Target, the bacterial ferrous iron transport protein A: MKQNDAQKKTITLEDLQPGDEAIISGYSEEIADELRLLEMGLIIGSAVRMIRRAPLGDPLQIRIRGFDLSLRRNVARGILATPTPLK

Starting antibody Fv, numbered sequentially along each chain: VH: EVKLEESGGGLVQPGGSMKLSCVASGIIFSKFFVSWVRQSPEKGLEWVAEIEPDMFAYATHYAASVKGRFTISRDDSKSSVYLQMNNLRPEDTGIYYCTTTSDKKGISSYWGQGTSLTVSS VL: DIVLTQSPASLAVSLGQRATISCRASESLRGPLFNLLNWFQQRPGQPPKLLIYAASKLASGVPARFSGSGSGTDFSLNIHPMEEDDTAMYFCQQLYNFPRTFGGGTKLEIK

Computed backbone of the complex, before any changes:
């Protein structure tokens, strides 16, 4: 039978709405060699949850490994992820 | 060759104010976490404040002992970080270092030579 | 705040022997890829200099006689063989969480 391809869609962290969860799956070229991402836990396979955006849409606040992290929108756009269903 | 140079220290009376500056060269400053760390004989090395790079929205962090009195800021166009210190106390006395962590080439830590602050009547 | 407890506070070691300095954290420093614990050397009149990062990785330009080990909450800095230039203060630092914290330091000197 056909698969549910919606669960395999690649998005960026900028695409998340408050309450959405995703698993980091990759990086854009501009972001790929930033060791600071690794130190903050923004690594492939990490679960993230979108918490909120600032009123002007930048920065985003996400939760990763139990702490909140603010990201600029252009950075969030460079972090690729696969959405996880709530259940 | 990486160079961090602090300035602005000196003698100040309790309750006074002082602004420290740190200028960096030889690195892409905008990509670094930047901290102020102070050192005194009584307390050793004490982290004071830190400002994250633009990619983390310049978030700031403070030691409990200085929160509300000190403000860290940065100007990436001038490769500079600042520490505004208000309502100074004798226990703020020490050598203040500007430090950076992490760059593209690996985890690294650069330190300036320090600037001396004495808070005394 | 994460408390780092160094021991001993002072250590005298004969030339050519092994010096071992310990750092214990009040909670785990294990990050996603690394234990977020650094070691610094501070010679008199100088700023601290990074020796070891990520608990066990040697910083650029640091001699191989320096090594770090440990994980989670218990960490060690080893110097073998001990040389005259190793007389200094040594500090551990955690980068796991805010506020960043340092150990109290260990004074190492030639016996």
């Amino acid at each position: 039978m056909k698969q549910n391809d919606a669960q395999k869609k690649t998005i960026t962290l900028e695409d998340l709405q408050p309450g959405d969860e995703a698993i980091i799956s990759g990086y854009s070229e501009e972001i790929a060699d930033e060791l600071r991402l690794l130190e903050m836990g923004l690594i492939i396979g990490s679960a993230v949850r979108m918490i909120r955006r600032a009123p002007l849409g930048d920065p985003l606040q996400i939760r990763i490994r139990g702490f909140d992290l603010s990201l600029r929108r252009n950075v969030a756009r460079g972090i690729l992820a696969t959405p996880t269903p709530l259940k | 060759e990486v160079k961090l140079e602090e300035s602005g220290g000196g003698l100040v009376q309790p309750g006074g104010s002082m602004k420290l500056s740190c200028v960096a060269s030889g690195i892409i400053f905008s990509k670094f976490f930047v901290s102020w760390v102070r050192q005194s004989p009584e307390k050793g090395l004490e982290w004071v404040a830190e400002i994250e790079p633009d990619m983390f929205a310049y978030a700031t962090h403070y030691a409990a002992s200085v929160k509300g009195r000190f403000t860290i800021s940065r100007d990436d166009s001038k490769s500079s970080v600042y520490l505004q210190m208000n309502n100074l106390r004798p226990e703020d006395t020490g050598i203040y270092y500007c430090t950076t962590t992490s760059d593209k080439k690996g985890i690294s830590s650069y330190w300036g030579q320090g600037t001396s602050l004495t808070v005394s009547s | 705040d994460i408390v780092l407890t160094q021991s001993p506070a002072s250590l005298a070691v004969s030339l050519g022997q092994r010096a071992t300095i310990s750092c214990r954290a009040s909670e785990s420093l294990r990050g996603p890829l690394f234990n977020l614990l650094n070691w610094f050397q501070q010679r008199p009149g100088q700023p601290p200099k990074l020796l070891i990062y990520a608990a066990s990785k040697l910083a650029s330009g640091v001699p191989a006689r320096f090594s770090g080990s440990g994980s989670g909450t218990d960490f060690s800095l080893n110097i073998h063989p001990m040389e005259e230039d190793d007389t200094a203060m040594y500090f551990c630092q955690q980068l796991y969480n805010f506020p960043r914290t340092f150990g109290g330091g260990t004074k190492l000197e030639i016996k």

The structures and binding effects described here may be plausible, but they are all computed predictions, not measurements.

## Trial 1

Incorporating VH F56→S and S102→Y is predicted to reduce affinity. Neither this variant nor the starting design docks convincingly, so contacts cannot explain what these CDR-H2 and CDR-H3 changes do.

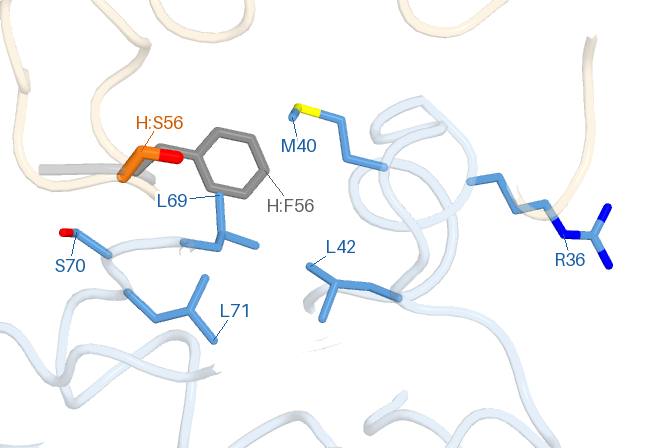
VH F56→S near target M40, L69 and L71, with the old side chain gray, the new one orange and target residues blue. Dashes in these pictures mark polar contacts in a single prediction; a bond that most other predictions lack is treated as absent in the text.

## Trial 2

If the binder takes on VH D54→E, S102→T and K104→Y, its predicted engagement with the target is impaired. The substitutions lengthen an acid in CDR-H2, and add a methyl and remove a positive charge in CDR-H3. There is still no reliable model to interpret.

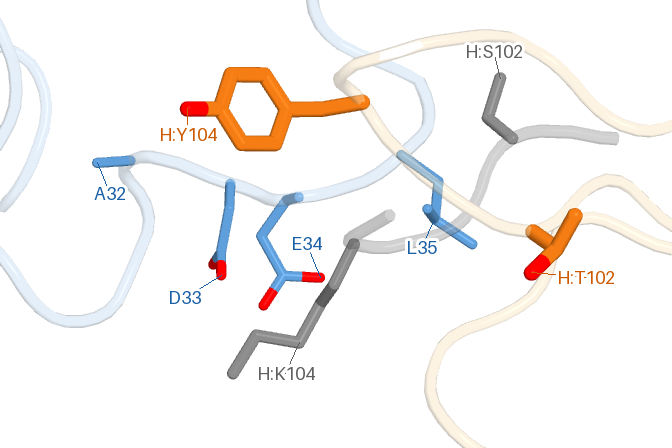
VH K104→Y and S102→T near target A32, D33, E34 and L35.

## Trial 3

It seems that VH A57→E, placed in the starting design, is unfavorable to predicted binding. It adds bulk and charge to CDR-H2, but the docking remains too uncertain to say which matters.

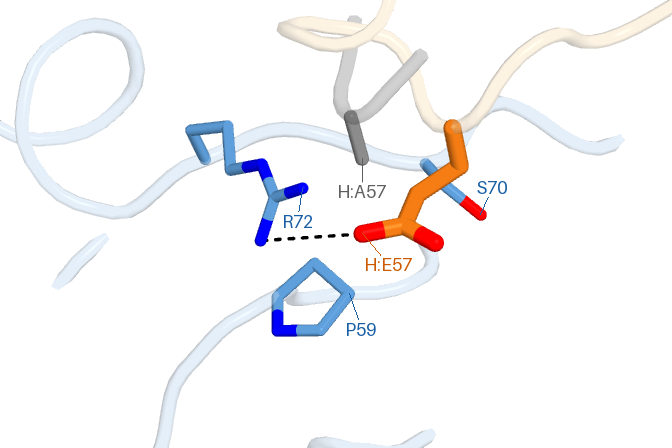
VH A57→E near target P59, S70 and R72.

## Trial 4

With VL F98→Y applied, binding is expected to be enhanced. The added hydroxyl gives this CDR-L3 ring a way to hydrogen bond, yet it makes no consistent contact with the target, so the gain is unexplained. This becomes the best design so far.

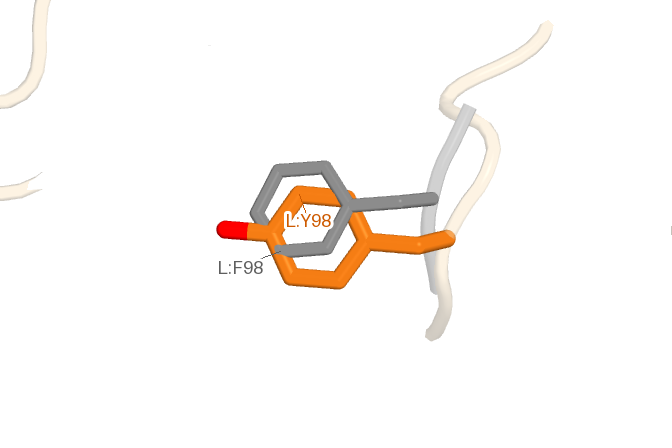
VL F98→Y, with no target residue close enough to be drawn.

## Trial 5

Incorporating VH F56→D is predicted to reduce affinity sharply. In the best design so far, this CDR-H2 phenylalanine rests against target L37, M40, L69 and L71. With aspartate, no dependable binding mode remains, probably because a small, charged side chain neither covers that greasy patch nor tolerates burial in it.

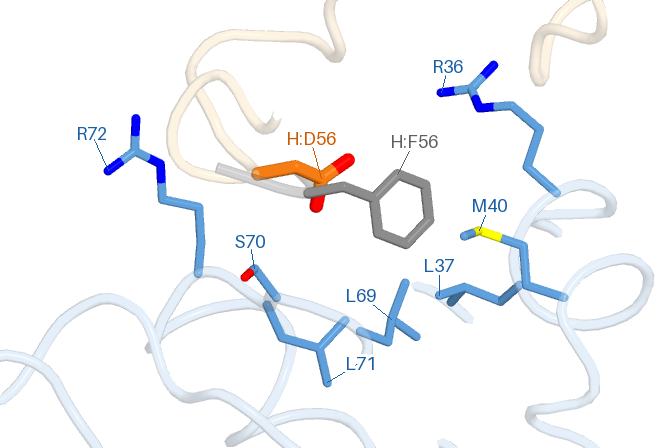
VH F56→D, laid onto the earlier design's pose, near target L37, M40, L69 and L71.

## Trial 6

If the binder takes on VH F33→I, its modelled engagement is badly impaired. The CDR-H1 ring lies against target R36, and the isoleucine variant no longer docks convincingly. A flat aromatic can pair favorably with arginine, while a branched aliphatic presumably has little to offer the charge.

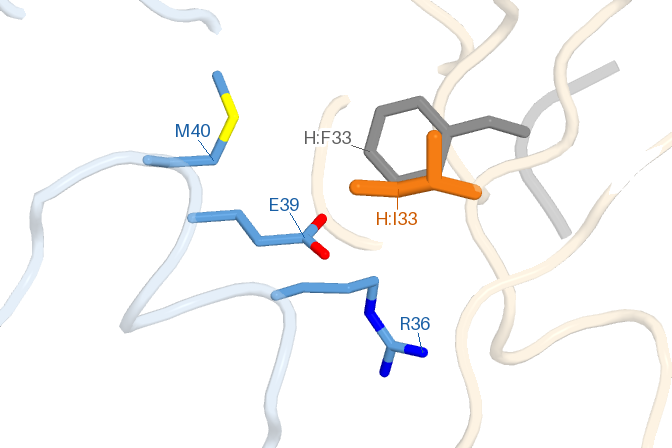
VH F33→I near target R36, E39 and M40.

## Trial 7

It seems that VH F33→E with VL L33→G and F34→Y is favorable to predicted binding. VH E33 keeps the contact with target R36 and adds a salt bridge, although it sits close to the like-charged target E39. In CDR-L1, G33 gives up the leucine's contact with target L38, while the ring at VL 34 moves from target E39 to L38 and I43.

The binder also shifts, letting VH E50 and E52 form salt bridges with target R36 and bringing VH T101 against target L35. Better charge pairing is a plausible explanation, but no substitution is tested alone. All three are carried forward.

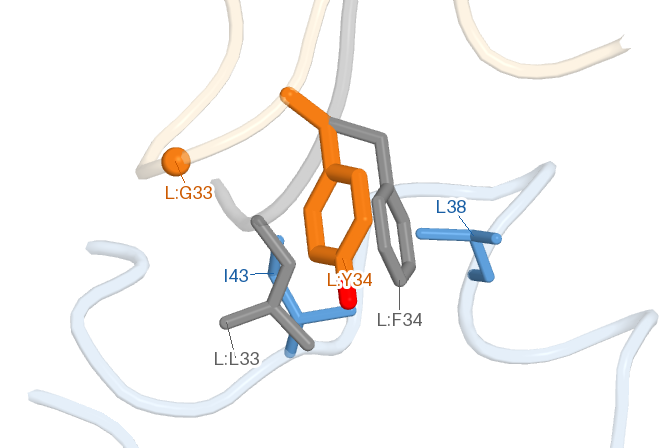
VL F34→Y and L33→G near target L38 and I43, with the old binder laid onto the new pose.

## Trial 8

With VH E33→W, VH I107→R and VL N97→Y applied, predicted binding is greatly reduced. Tryptophan cannot keep the salt bridge to target R36, and arginine puts a charge where CDR-H3 meets target L35. VL N97 only grazes target F67 beforehand. The variant has no reliable placement, and any of the changes could be responsible.

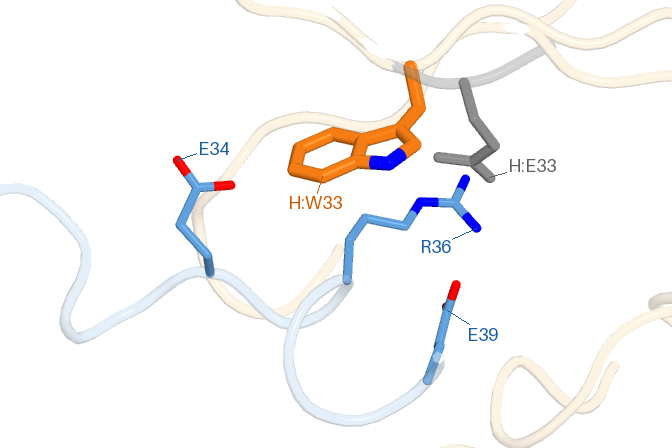
VH E33→W near target E34, R36 and E39.

## Trial 9

Incorporating VH F56→L with VL L36→V and Y98→R is predicted to leave affinity about the same. VH L56 still touches target R36 but loses the ring's reach to M40, L42, L69 and L71. VL V36 loses already faint contacts. VL R98 trades a hydrogen bond to target R36 and packing on target F67 for a like charge near R36.

The binder shifts, and VH E33 and E50 lose their salt bridges. New contacts from VH F32, P53 and M55 to target L35, R36 and E34, respectively, may compensate. The best design so far stands.

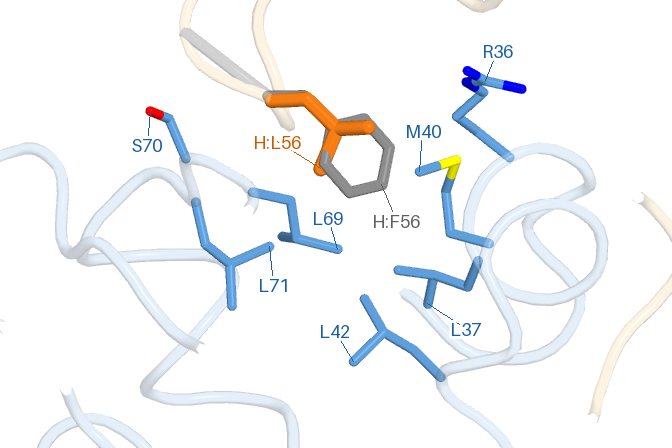
VH F56→L near target R36, M40, L42, L69 and L71.

## Trial 10

If the binder takes on VH A57→L with VL G31→L and Y34→I, its engagement is expected to be impaired. VH L57 adds target S70 and L71 to the alanine's contacts with P59 and R72, and VL L31 reaches target I43 and R65. However, VL I34 holds only target L38, and VL Y96 and Y98 come away from target R65 and F67. The added bulk may disturb how the light chain sits, so the variant is dropped.

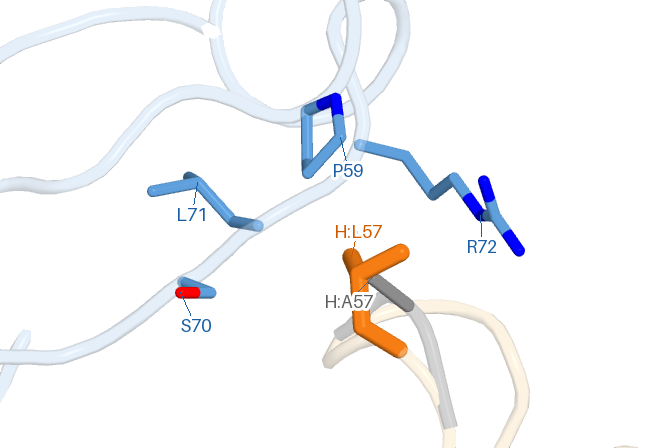
VH A57→L near target P59, S70, L71 and R72.

## Trial 11

It seems that VH E52→D with VL Y96→G is strongly unfavorable to predicted binding. Beforehand, VH E52 pairs with target R36 and touches M40, while VL Y96 lies against target R65. Afterward, the docking is uncertain. The shorter acid may fall short of M40, and glycine removes the ring entirely, but these effects cannot be separated.

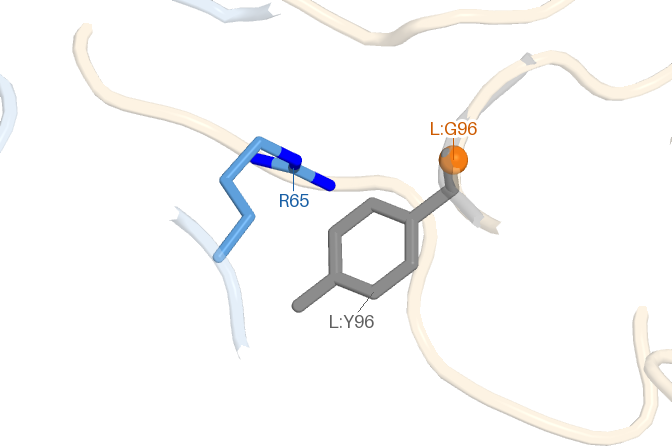
VL Y96→G near target R65.

## Trial 12

With VH F56→P, VH T101→V and VL L95→D applied, binding is expected to fall steeply. No convincing complex forms in the model. Proline removes the ring from the hydrophobic patch and constrains CDR-H2, while aspartate puts an acid where VL L95 touches target E39. Both look more disruptive than valine beside target L35, though that is an inference.

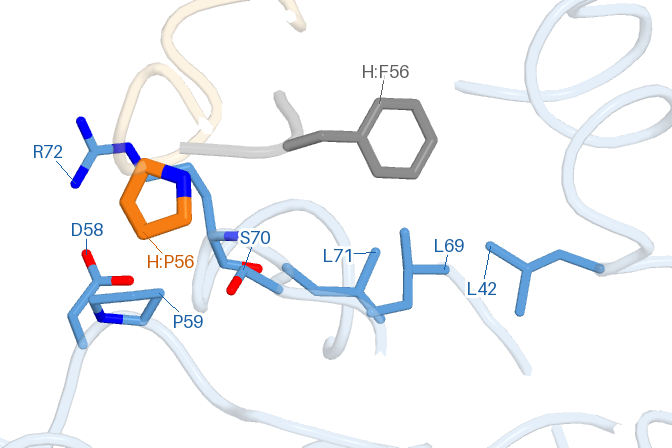
VH F56→P, laid onto the earlier design's pose, near target L42, L69 and L71.

## Trial 13

Incorporating VH D54→T with VL L36→S and Y98→F is predicted to reduce affinity substantially. Threonine cannot reproduce the salt bridge from VH D54 to target R72, and phenylalanine lacks the hydroxyl available to VL Y98 for bonding to target R36. Serine replaces a leucine that makes only glancing contacts. The variant lacks a dependable binding mode, perhaps because of those polar losses.

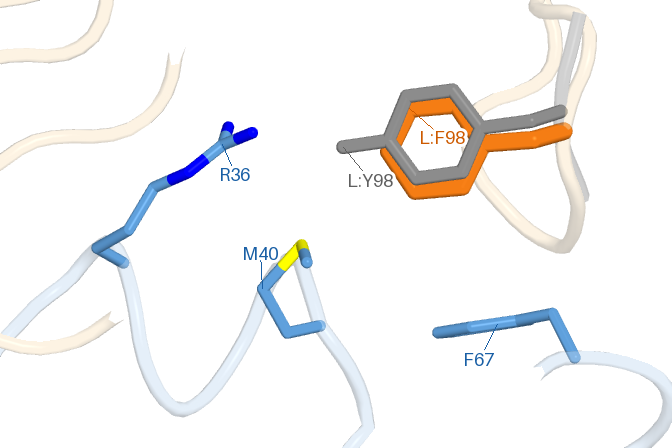
VL Y98→F near target R36, M40 and F67.

## Trial 14

If the binder takes on VL L36→Y and L95→I, its predicted engagement is enhanced. Where leucine merely brushes the target, VL Y36 hydrogen bonds to the backbone of target L38 and packs against E39 and R65. VL I95 keeps its predecessor's contact with target E39.

Elsewhere, VH M55 gains target E34 and VL N97 gains target G66, while VL Y34 loses target I43. The tyrosine's reach and polar tip look like the main benefit, though it is not tested alone. Both substitutions are kept.

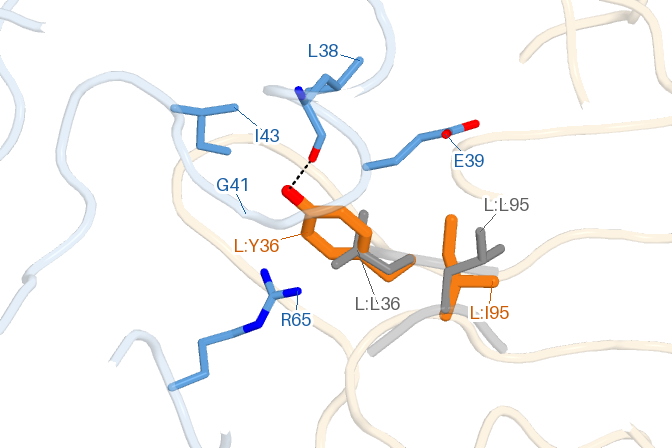
VL L36→Y and L95→I near target L38, E39 and R65.

## Trial 15

It seems that VH Y58→F and I107→G with VL Y36→R are highly unfavorable to predicted binding. VH 58 only skims target R72 either way. VL R36 preserves the hydrogen bond to the target L38 backbone, but exchanges the ring's packing for a positive charge near target R65. VH G107 loses target L35, as does VH T101.

New hydrogen bonds from VH S102 to target E39 and from VL Y34 to the target L38 backbone apparently cannot offset the repulsion and lost packing.

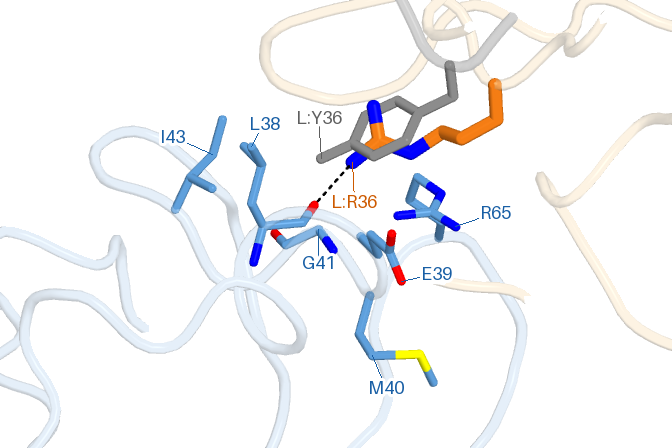
VL Y36→R near target L38, E39 and R65.

## Trial 16

With VH E50→D applied, predicted binding is roughly maintained. The shorter CDR-H2 acid loses its salt bridge to target R36 and hardly reaches it. That bridge seems dispensable, perhaps because other acids already serve the arginine. The design keeps VH E50.

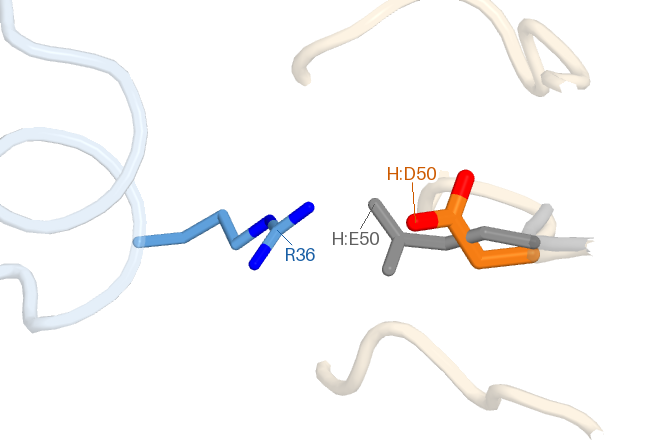
VH E50→D near target R36.

## Trial 17

Incorporating VH E52→L is predicted to boost affinity. Leucine gives up the salt bridge to target R36 but stays against M40, a natural partner for a nonpolar side chain. VH E50 also loses its bridge, and VL I95 leaves target E39. Meanwhile, target R36 gains a backbone hydrogen bond with VH K31 and packing from VH F32 and M55.

The arginine probably does not need so many acids around it, leaving this position better used for hydrophobic contact. The substitution is kept.

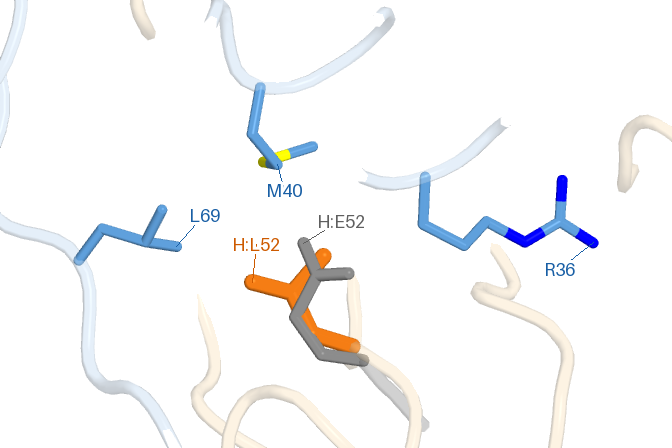
VH E52→L near target R36, M40 and L69.

## The overall best and what the target wants

The best design carries VH F33→E and E52→L, plus VL L33→G, F34→Y, L36→Y, L95→I and F98→Y. It has a confidently modelled interface and is predicted to bind far better than the start.

Final design: VH: EVKLEESGGGLVQPGGSMKLSCVASGIIFSKFEVSWVRQSPEKGLEWVAEILPDMFAYATHYAASVKGRFTISRDDSKSSVYLQMNNLRPEDTGIYYCTTTSDKKGISSYWGQGTSLTVSS VL: DIVLTQSPASLAVSLGQRATISCRASESLRGPGYNYLNWFQQRPGQPPKLLIYAASKLASGVPARFSGSGSGTDFSLNIHPMEEDDTAMYFCQQIYNYPRTFGGGTKLEIK

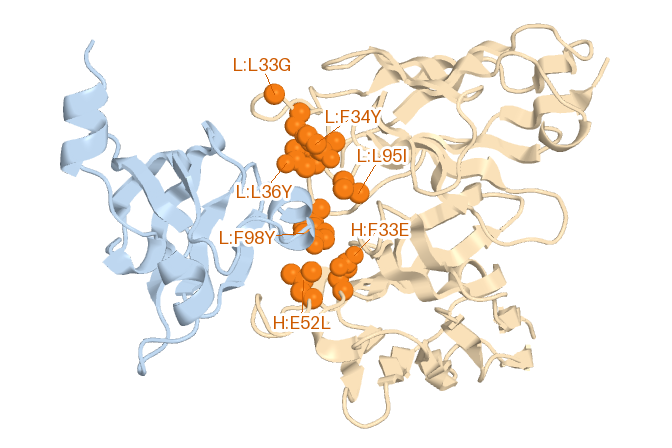
The whole final complex, with the target pale blue, the binder pale orange and side chains that differ from the start as orange spheres.

The predictions favor a binder that surrounds target R36 with an acid at VH 33, backbone hydrogen bonds from VH K31 and T101, and close packing. Beside that, they favor hydrophobic side chains: VH F56 over target M40, L42, L69 and L71, VH L52 against M40, and VH I107 against L35. Target R72 is held by the acid of VH D54 and the backbone of VH M55.

On the light chain, the models favor tyrosines: VL Y34 and Y36 around target L38, VL Y36 and Y96 against target R65, and VL Y98 against target F67.

The clearest things to avoid are aspartate at VH 56, isoleucine at VH 33 and glutamate at VH 57, each tested alone. Combined substitutions also caution against positive charge near target R65, stripping the side chain from VH 107 or VL 96, and losing the acid at VH 54. Extra salt bridges to target R36 are not reliably rewarded in these predictions.